# Fitting a minibinder's strands to a site of helices and loops

This site asks one binder surface to handle two kinds of chemistry. Prolines, glycines and aliphatic side chains offer nonpolar surface, while tyrosines, histidines and charged groups nearby can take polar partners. The target is a dinitrogenase iron-molybdenum cofactor biosynthesis domain-containing protein from a Candidatus Bathyarchaeota archaeon, and the binder has 73 residues. Nothing here is assayed: all structures and effects on binding are model predictions.

Target sequence: MVKLKIAVPTKAYAGLEDVVSEVFGKAKTFTIVEVENGQIRNVHVIDNPAASYDYGSGPVAVKTLADLKVDFVLAAELGPGASGLLEHHNIRKVLVKPNTKVSDAVKENVAKLKV

Starting binder: DIYIENGVLIIKESIEDEDGITDITINILEEENRNGDRLILIVIGIEKHGRRITINIFIYSSGRIRIVIQRSQ

Structure prediction before any mutation:
């Protein structure tokens, strides 16, 4: 059916065992989860280049995710700059609770990701 | 100070008066979506005495401008 690339702002390098960061733009890492037909197929973790910005880290993070051709963002919060750029790039956003395990966040929202 | 980092034009300025220092940061991004539509986003951060104001200015290729102002702390 459809392959989807999902970005989750995370705190470390634990992949699916990591947790959703409280923040988006200054998250330490992004965990990139590839899903096909509702099943997780691949996971990798990147450092977030926006993490060191004093201001505008959200938009810079979105720029990074757009370059990676991300389809969805699962995040605990998104500022207006990030939200506007996600919309511009047609990257869909899903708000999730902070500190939710990445695997749970993906699995709990898989139905929304198919649409 | 004016420099480019990760494709973002960054302008930083500090203004001092009798009440203290005001720090101003301006980030300018140009983004093109998959359809070739361009957007310029200007993010202005203003900080004095720990209070922060963030202004997001979206300038679309159509000429439409959207401004969102956010206070923090």
């Amino acid at each position: 059916m459809v392959k989807l690339k999902i970005a989750v702002p995370t705190k470390a390098y634990a992949g699916l065992e990591d947790v959703v960061s409280e923040v988006f733009g200054k998250a330490k890492t992004f965990t990139i989860v590839e899903v096909e037909n509702g099943q997780i197929r691949n996971v990798h973790v990147i450092d977030n280049p926006a993490a060191s910005y004093d201001y505008g880290s959200g938009p810079v993070a979105v720029k990074t995710l757009a370059d990676l051709k991300v389809d969805f963002v699962l995040a605990a919060e998104l500022g207006p700059g990030a939200s506007g750029l996600l919309e511009h790039h047609n990257i869909r956003k899903v708000l999730v609770k902070p500190n939710t395990k990445v695997s749970d966040a993906v699995k709990e929202n898989v139905a929304k990701l198919k649409v | 100070d004016i420099y480019i980092e990760n494709g973002v034009l960054i302008i930083k300025e500090s203004i001092e008066d009798e009440d203290g220092i005001t720090d101003i940061t301006i980030n300018i991004l140009e983004e093109e979506n998959r359809n070739g539509d361009r957007l310029i986003l200007i993010v202005i951060g203003i900080e004095k005495h720990g209070r922060r104001i963030t202004i997001n200015i979206f300038i679309y290729s159509s000429g439409r401008i959207r401004i969102v102002i956010q206070r923090s702390q």

At the start, the binder's first strands meet the target loop carrying Y53, D54 and Y55. Its middle strands cover target P59, K63, L85 and H88, and its last strand reaches target P80. Each variant is compared with the parent, the best design so far, and every change is in the binder.

## The P80 patch and the tyrosine loop

Variant 1, H49N/Q70E, leaves predicted binding about the same. Loop position 49 has no steady target contact with either side chain. On strand 6, glutamate lies against target P80 as the similarly shaped glutamine does. The starting design remains the parent.

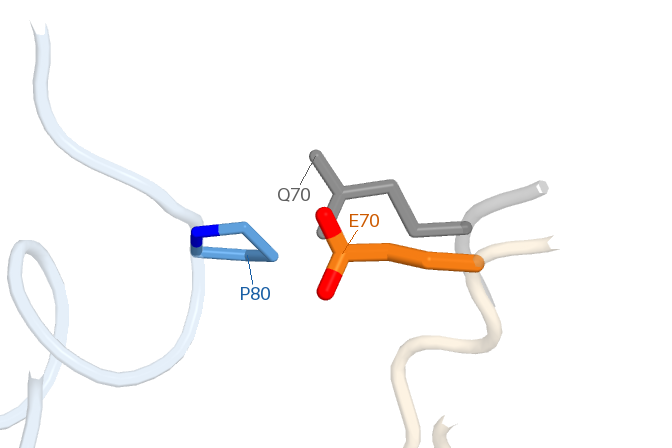
Q70E beside target P80, with the old side chain gray, the new one orange and target residues blue. Only one of the repeated predictions is pictured each time, with dashes for its possible hydrogen bonds; the discussion ignores those that don't recur across predictions.

With T54V/V68I, variant 2, predicted binding is stronger. On strand 5, threonine only grazes target Y55, whereas valine packs against it, plausibly because a methyl suits the ring better than a hydroxyl. Isoleucine at 68 keeps the contact with target P80. Neither change is tested alone, and both enter the new parent.

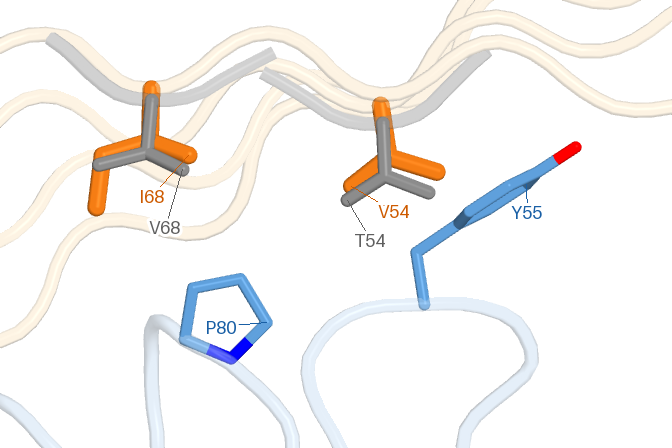
V68I and T54V with target Y55 and P80.

Variant 3 carries N6S/E32R, and predicted binding is weaker. The binder's loop residue N6 hydrogen-bonds to target Y53, but the shorter serine merely brushes it. Position 32 stays marginal to target H88 and H89. Binder V43 and V54 also lose their packing, so the cost may extend beyond the hydrogen bond. The parent stands.

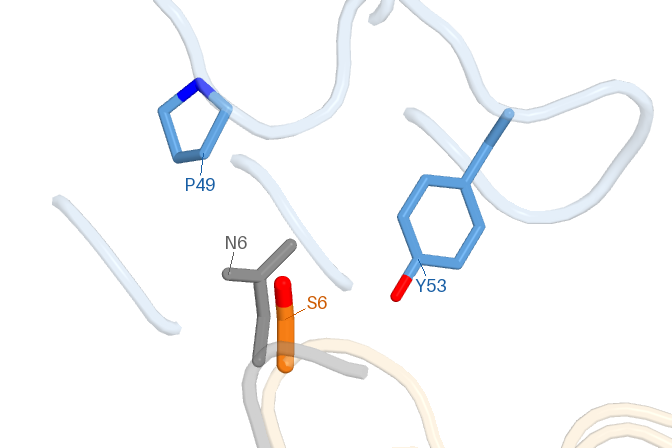
N6S near target P49 and Y53.

## The helical face and its histidines

Predicted binding is much weaker for variant 4, I10P/L39I/L41V. Proline removes position 10's packing on target Y53 and, lacking a backbone NH, may distort strand 2. The strand 4 replacements keep their target partners, L85 and H88 for position 39 and P59 and L85 for 41. However, binder E5 and N6 lose their hydrogen bonds to Y53, and binder E31 its salt bridge to target K63. The variant is dropped.

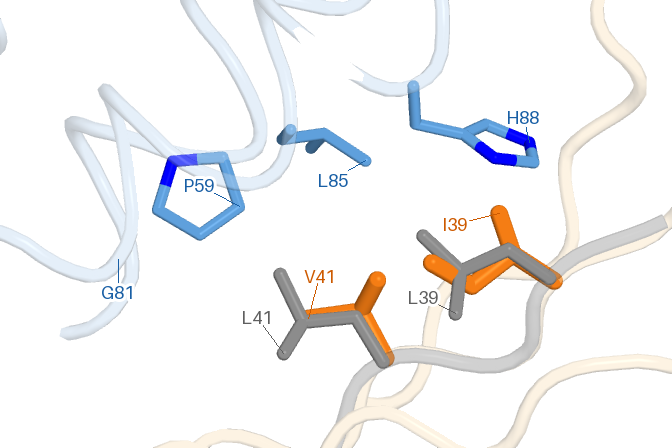
L41V and L39I with target P59, G81, L85 and H88.

Variant 5, E31V/N33P/Q70E, gives far weaker predicted binding, and the model cannot place the binder reliably. In the parent, E31 on strand 3 pairs with target K63 and hydrogen-bonds to H89, while N33 bonds to the backbone of target H88. Valine and proline cannot supply those side-chain bonds. Since Q70E is tolerated in variant 1, they are the likelier causes. Nothing carries forward.

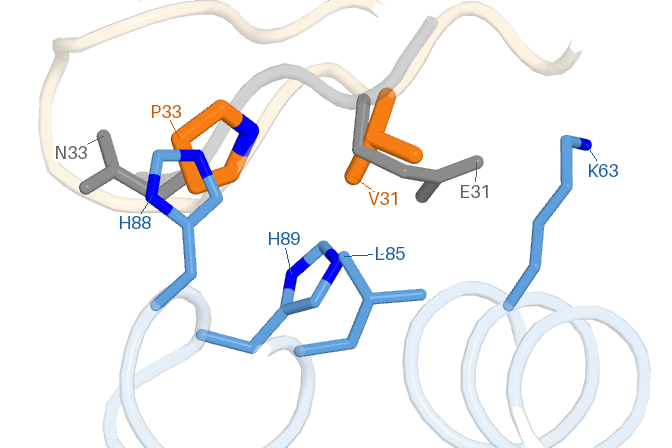
E31V and N33P with target K63, L85, H88 and H89.

E5L/D37N/F58Y, variant 6, also makes predicted binding much weaker, with no trustworthy pose. The parent's E5 and D37 bond to target Y53 and H88 through backbone atoms, which the replacements retain. Binder F58 lies on target G81 and G84, where an added hydroxyl might find neither room nor a partner. The cause remains uncertain, and the parent is kept.

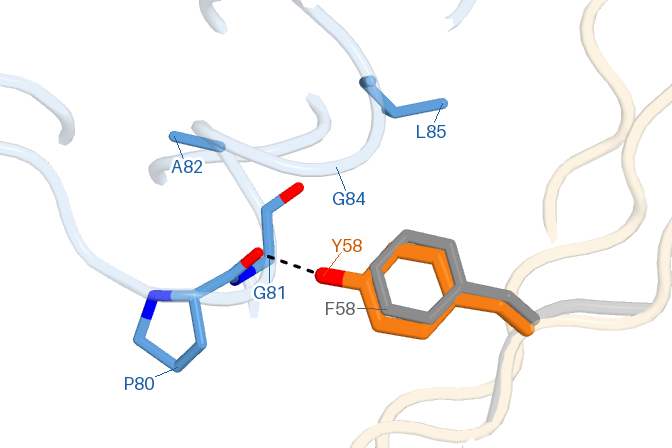
F58Y among target P80, G81, A82, G84 and L85.

## The middle of the sheet

In variant 7, V43I/F58A, predicted binding is far weaker. Isoleucine on strand 4 extends position 43's reach from target G56 to Y55 and P59, but alanine at 58 loses steady contact. Glycines let a flat ring approach a helix closely, and a methyl probably cannot fill that space. Binder L29 also leaves target P59 and V60. Neither change is kept.

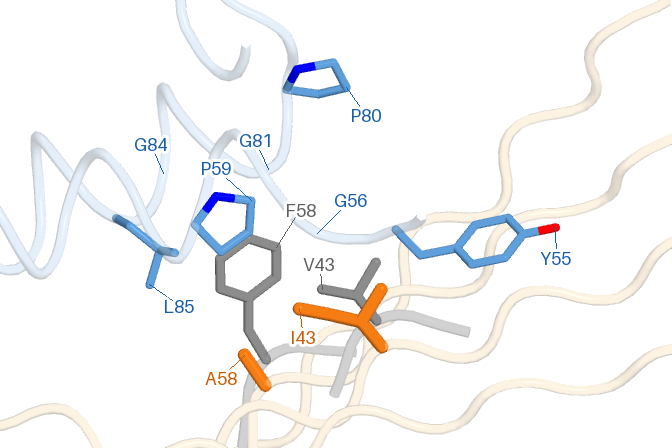
V43I and F58A with target Y55, G56, P59, P80, G81, G84 and L85.

Variant 8 combines E5F/V43Q, for much weaker predicted binding. Phenylalanine on strand 1 adds packing on target Y53, and glutamine touches target P59 as well as G56. Yet binder N6 loses its hydrogen bond, and binder L29 and V54 lose packing. Burying an amide against proline may be costly. The parent is unchanged.

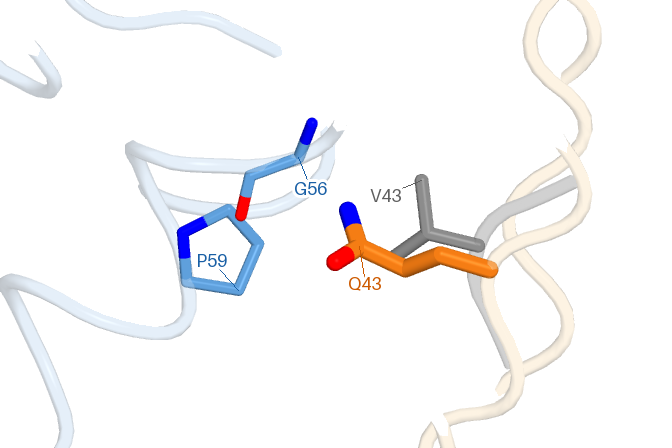
V43Q beside target G56 and P59.

For E5M/E32R/L41W, variant 9, predicted binding is again far weaker. Methionine adds packing on target Y53, and arginine stays peripheral. Tryptophan keeps target P59 but trades L85 for V60, while binder L29 loses both P59 and V60, suggesting that the large ring crowds its neighbor. Binder N6's hydrogen bond also goes, and the variant is set aside.

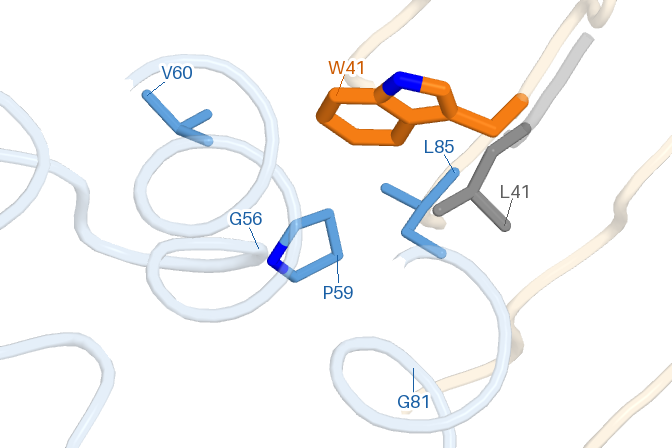
L41W with target G56, P59, V60, G81 and L85.

Variant 10, N27L/V43I/I68V, has stronger predicted binding. Leucine on strand 3 gives up a hydrogen bond to target Y55's backbone and packs on both Y53 and Y55. Isoleucine at 43 adds target P59, and the restored valine at 68 still meets target P80. Better nonpolar coverage plausibly outweighs the lost polar contacts, including binder K12's salt bridge to target D54. V43I's presence here points to F58A as the liability in variant 7. All three changes enter the parent.

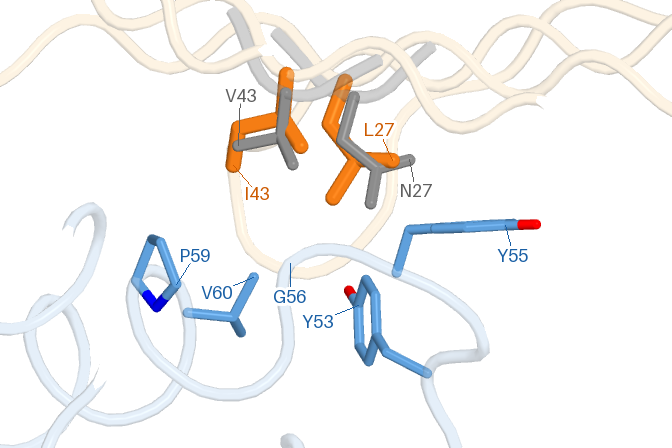
N27L and V43I with target Y53, Y55, G56, P59 and V60.

Predicted binding is much weaker with L27M/R34S/L39Q, variant 11. Methionine keeps both target tyrosines and adds G56. Serine, however, loses the bonds that the parent's loop residue R34 makes to target D71 and the backbone of target V70. Glutamine still meets target H88 but is more polar than leucine. Either of these last two changes could explain the drop, and none is retained.

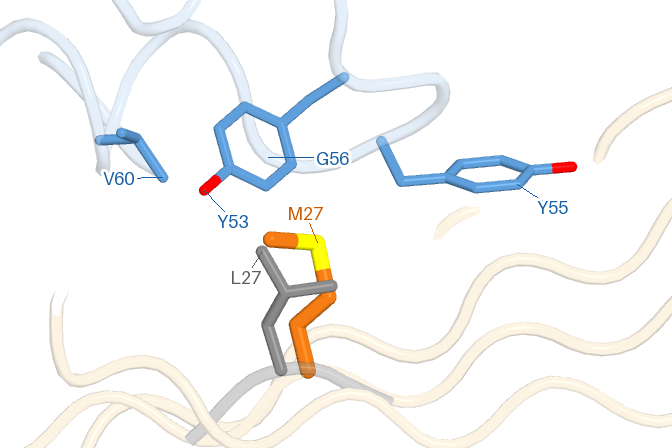
L27M with target Y53, Y55, G56 and V60.

## Around Y53, Y55 and G56

Variant 12 is N33T/R52F/V54M, and predicted binding is far weaker. All three positions keep their packing, 33 on target H88 and the others on target Y55. But threonine loses the hydrogen bond to H88's backbone, and phenylalanine the one to target D54's backbone. Packing alone apparently does not replace these bonds. The parent stays.

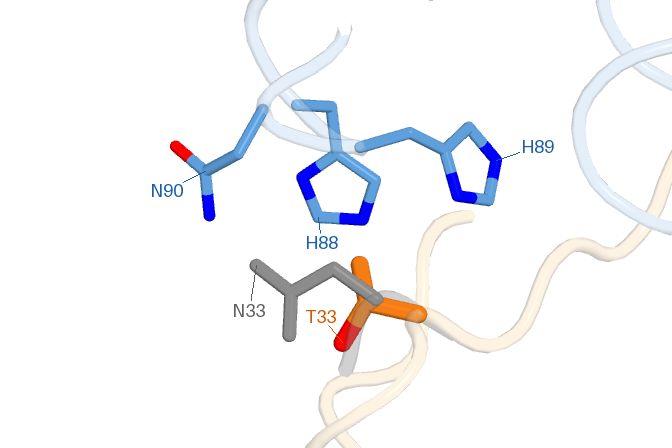
N33T near target H88, H89 and N90.

N6D/T25W, variant 13, yields weaker predicted binding. Aspartate still hydrogen-bonds to target Y53, and tryptophan packs on target Y55 as threonine does. Binder I10 and L27 both lose Y53, so the bulkier ring may shift the sheet against the loop. Binder K12 regains its salt bridge, but the variant is not kept.

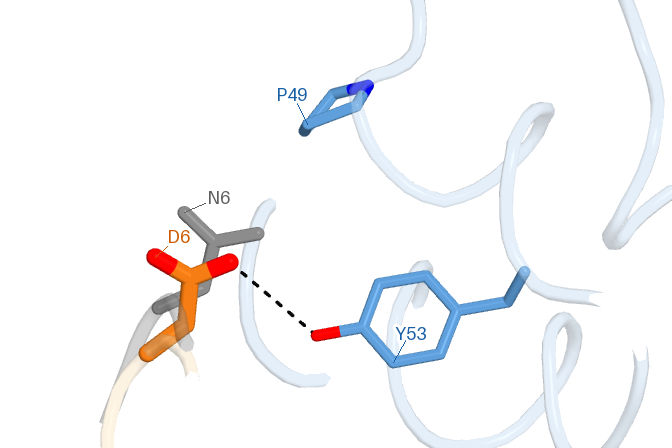
N6D beside target P49 and Y53.

Variant 14 introduces E30D/V54E, and predicted binding is stronger. Position 30 has no steady contact before or after. Glutamate at 54 keeps the packing on target Y55 and adds a hydrogen bond to target G56's backbone, so its stem and carboxylate both seem useful. Binder R52 exchanges its backbone bond to target D54 for a salt bridge. Both changes pass into the parent.

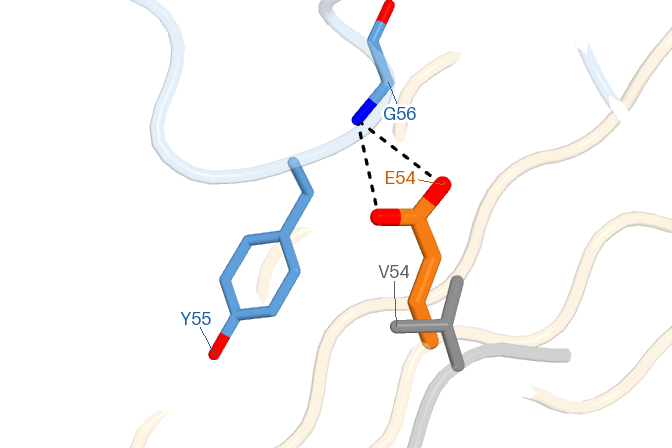
V54E with target Y55 and G56.

With E32W/I53F/E54N, variant 15, predicted binding is weaker. Binder positions 32 and 53 barely reach the target, even as aromatics. The shorter asparagine packs on target Y55 but loses the bond to G56, supporting a role for glutamate's reach without isolating it. The parent holds.

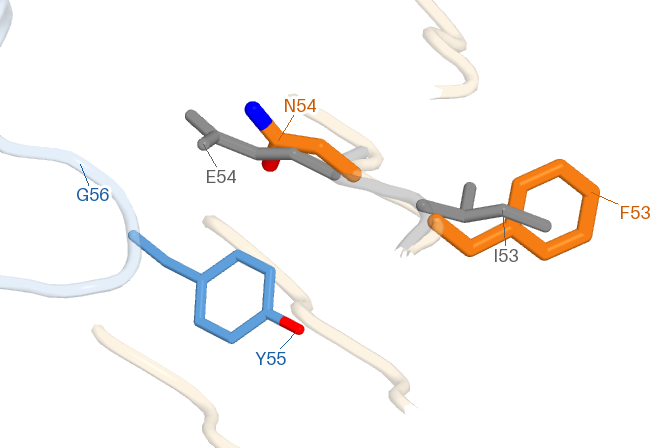
E54N and I53F near target Y55 and G56.

Variant 16, E5F/N6D/N56S, shows weaker predicted binding. Phenylalanine gains packing and a backbone hydrogen bond with target Y53, but aspartate here loses position 6's bond to that tyrosine. Serine gives up binder N56's faint contact with target P59 and G81. As in variant 8, added packing at position 5 comes without a net gain, and the changes are dropped.

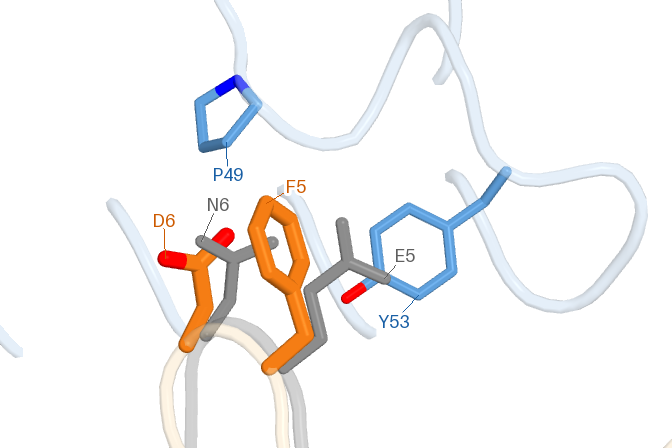
N6D and E5F near target P49 and Y53.

## What the target asks of a binder

The best design is variant 14, with far stronger predicted binding than the start and a confidently modelled interface. Its net changes are N27L/E30D/V43I/T54E.

Final binder: DIYIENGVLIIKESIEDEDGITDITILILDEENRNGDRLILIIIGIEKHGRRIEINIFIYSSGRIRIVIQRSQ

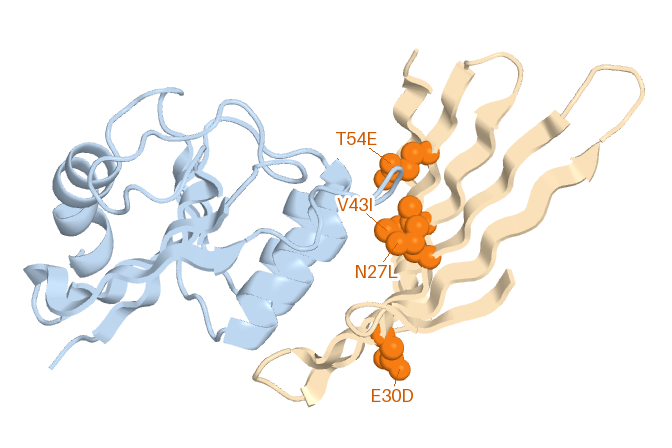
The final complex, with the target pale blue, the binder pale orange and side chains that differ from the start as orange spheres.

The predictions favor a center of medium-sized aliphatic residues: binder I10 and L27 on target Y53, L29, L41 and I43 around target P59, and L39 on target H88. Binder F58 supplies a flat ring over target G81 and G84, and either valine or isoleucine at 68 suits target P80.

Around that center, they favor polar groups with the reach to meet a partner. Binder N6 bonds to target Y53, E31 to target K63 and H89, N33 to target H88's backbone, and R34 to target D71. Binder R52 pairs with target D54, and binder E54 reaches target G56's backbone.

The predictions disfavor variants with proline in a strand, tryptophan at 25 or 41, glutamine at 39 or 43, alanine or tyrosine at 58, or shortened polar side chains at the rim. Because the changes come in groups, these cautions apply most firmly to the combinations tried.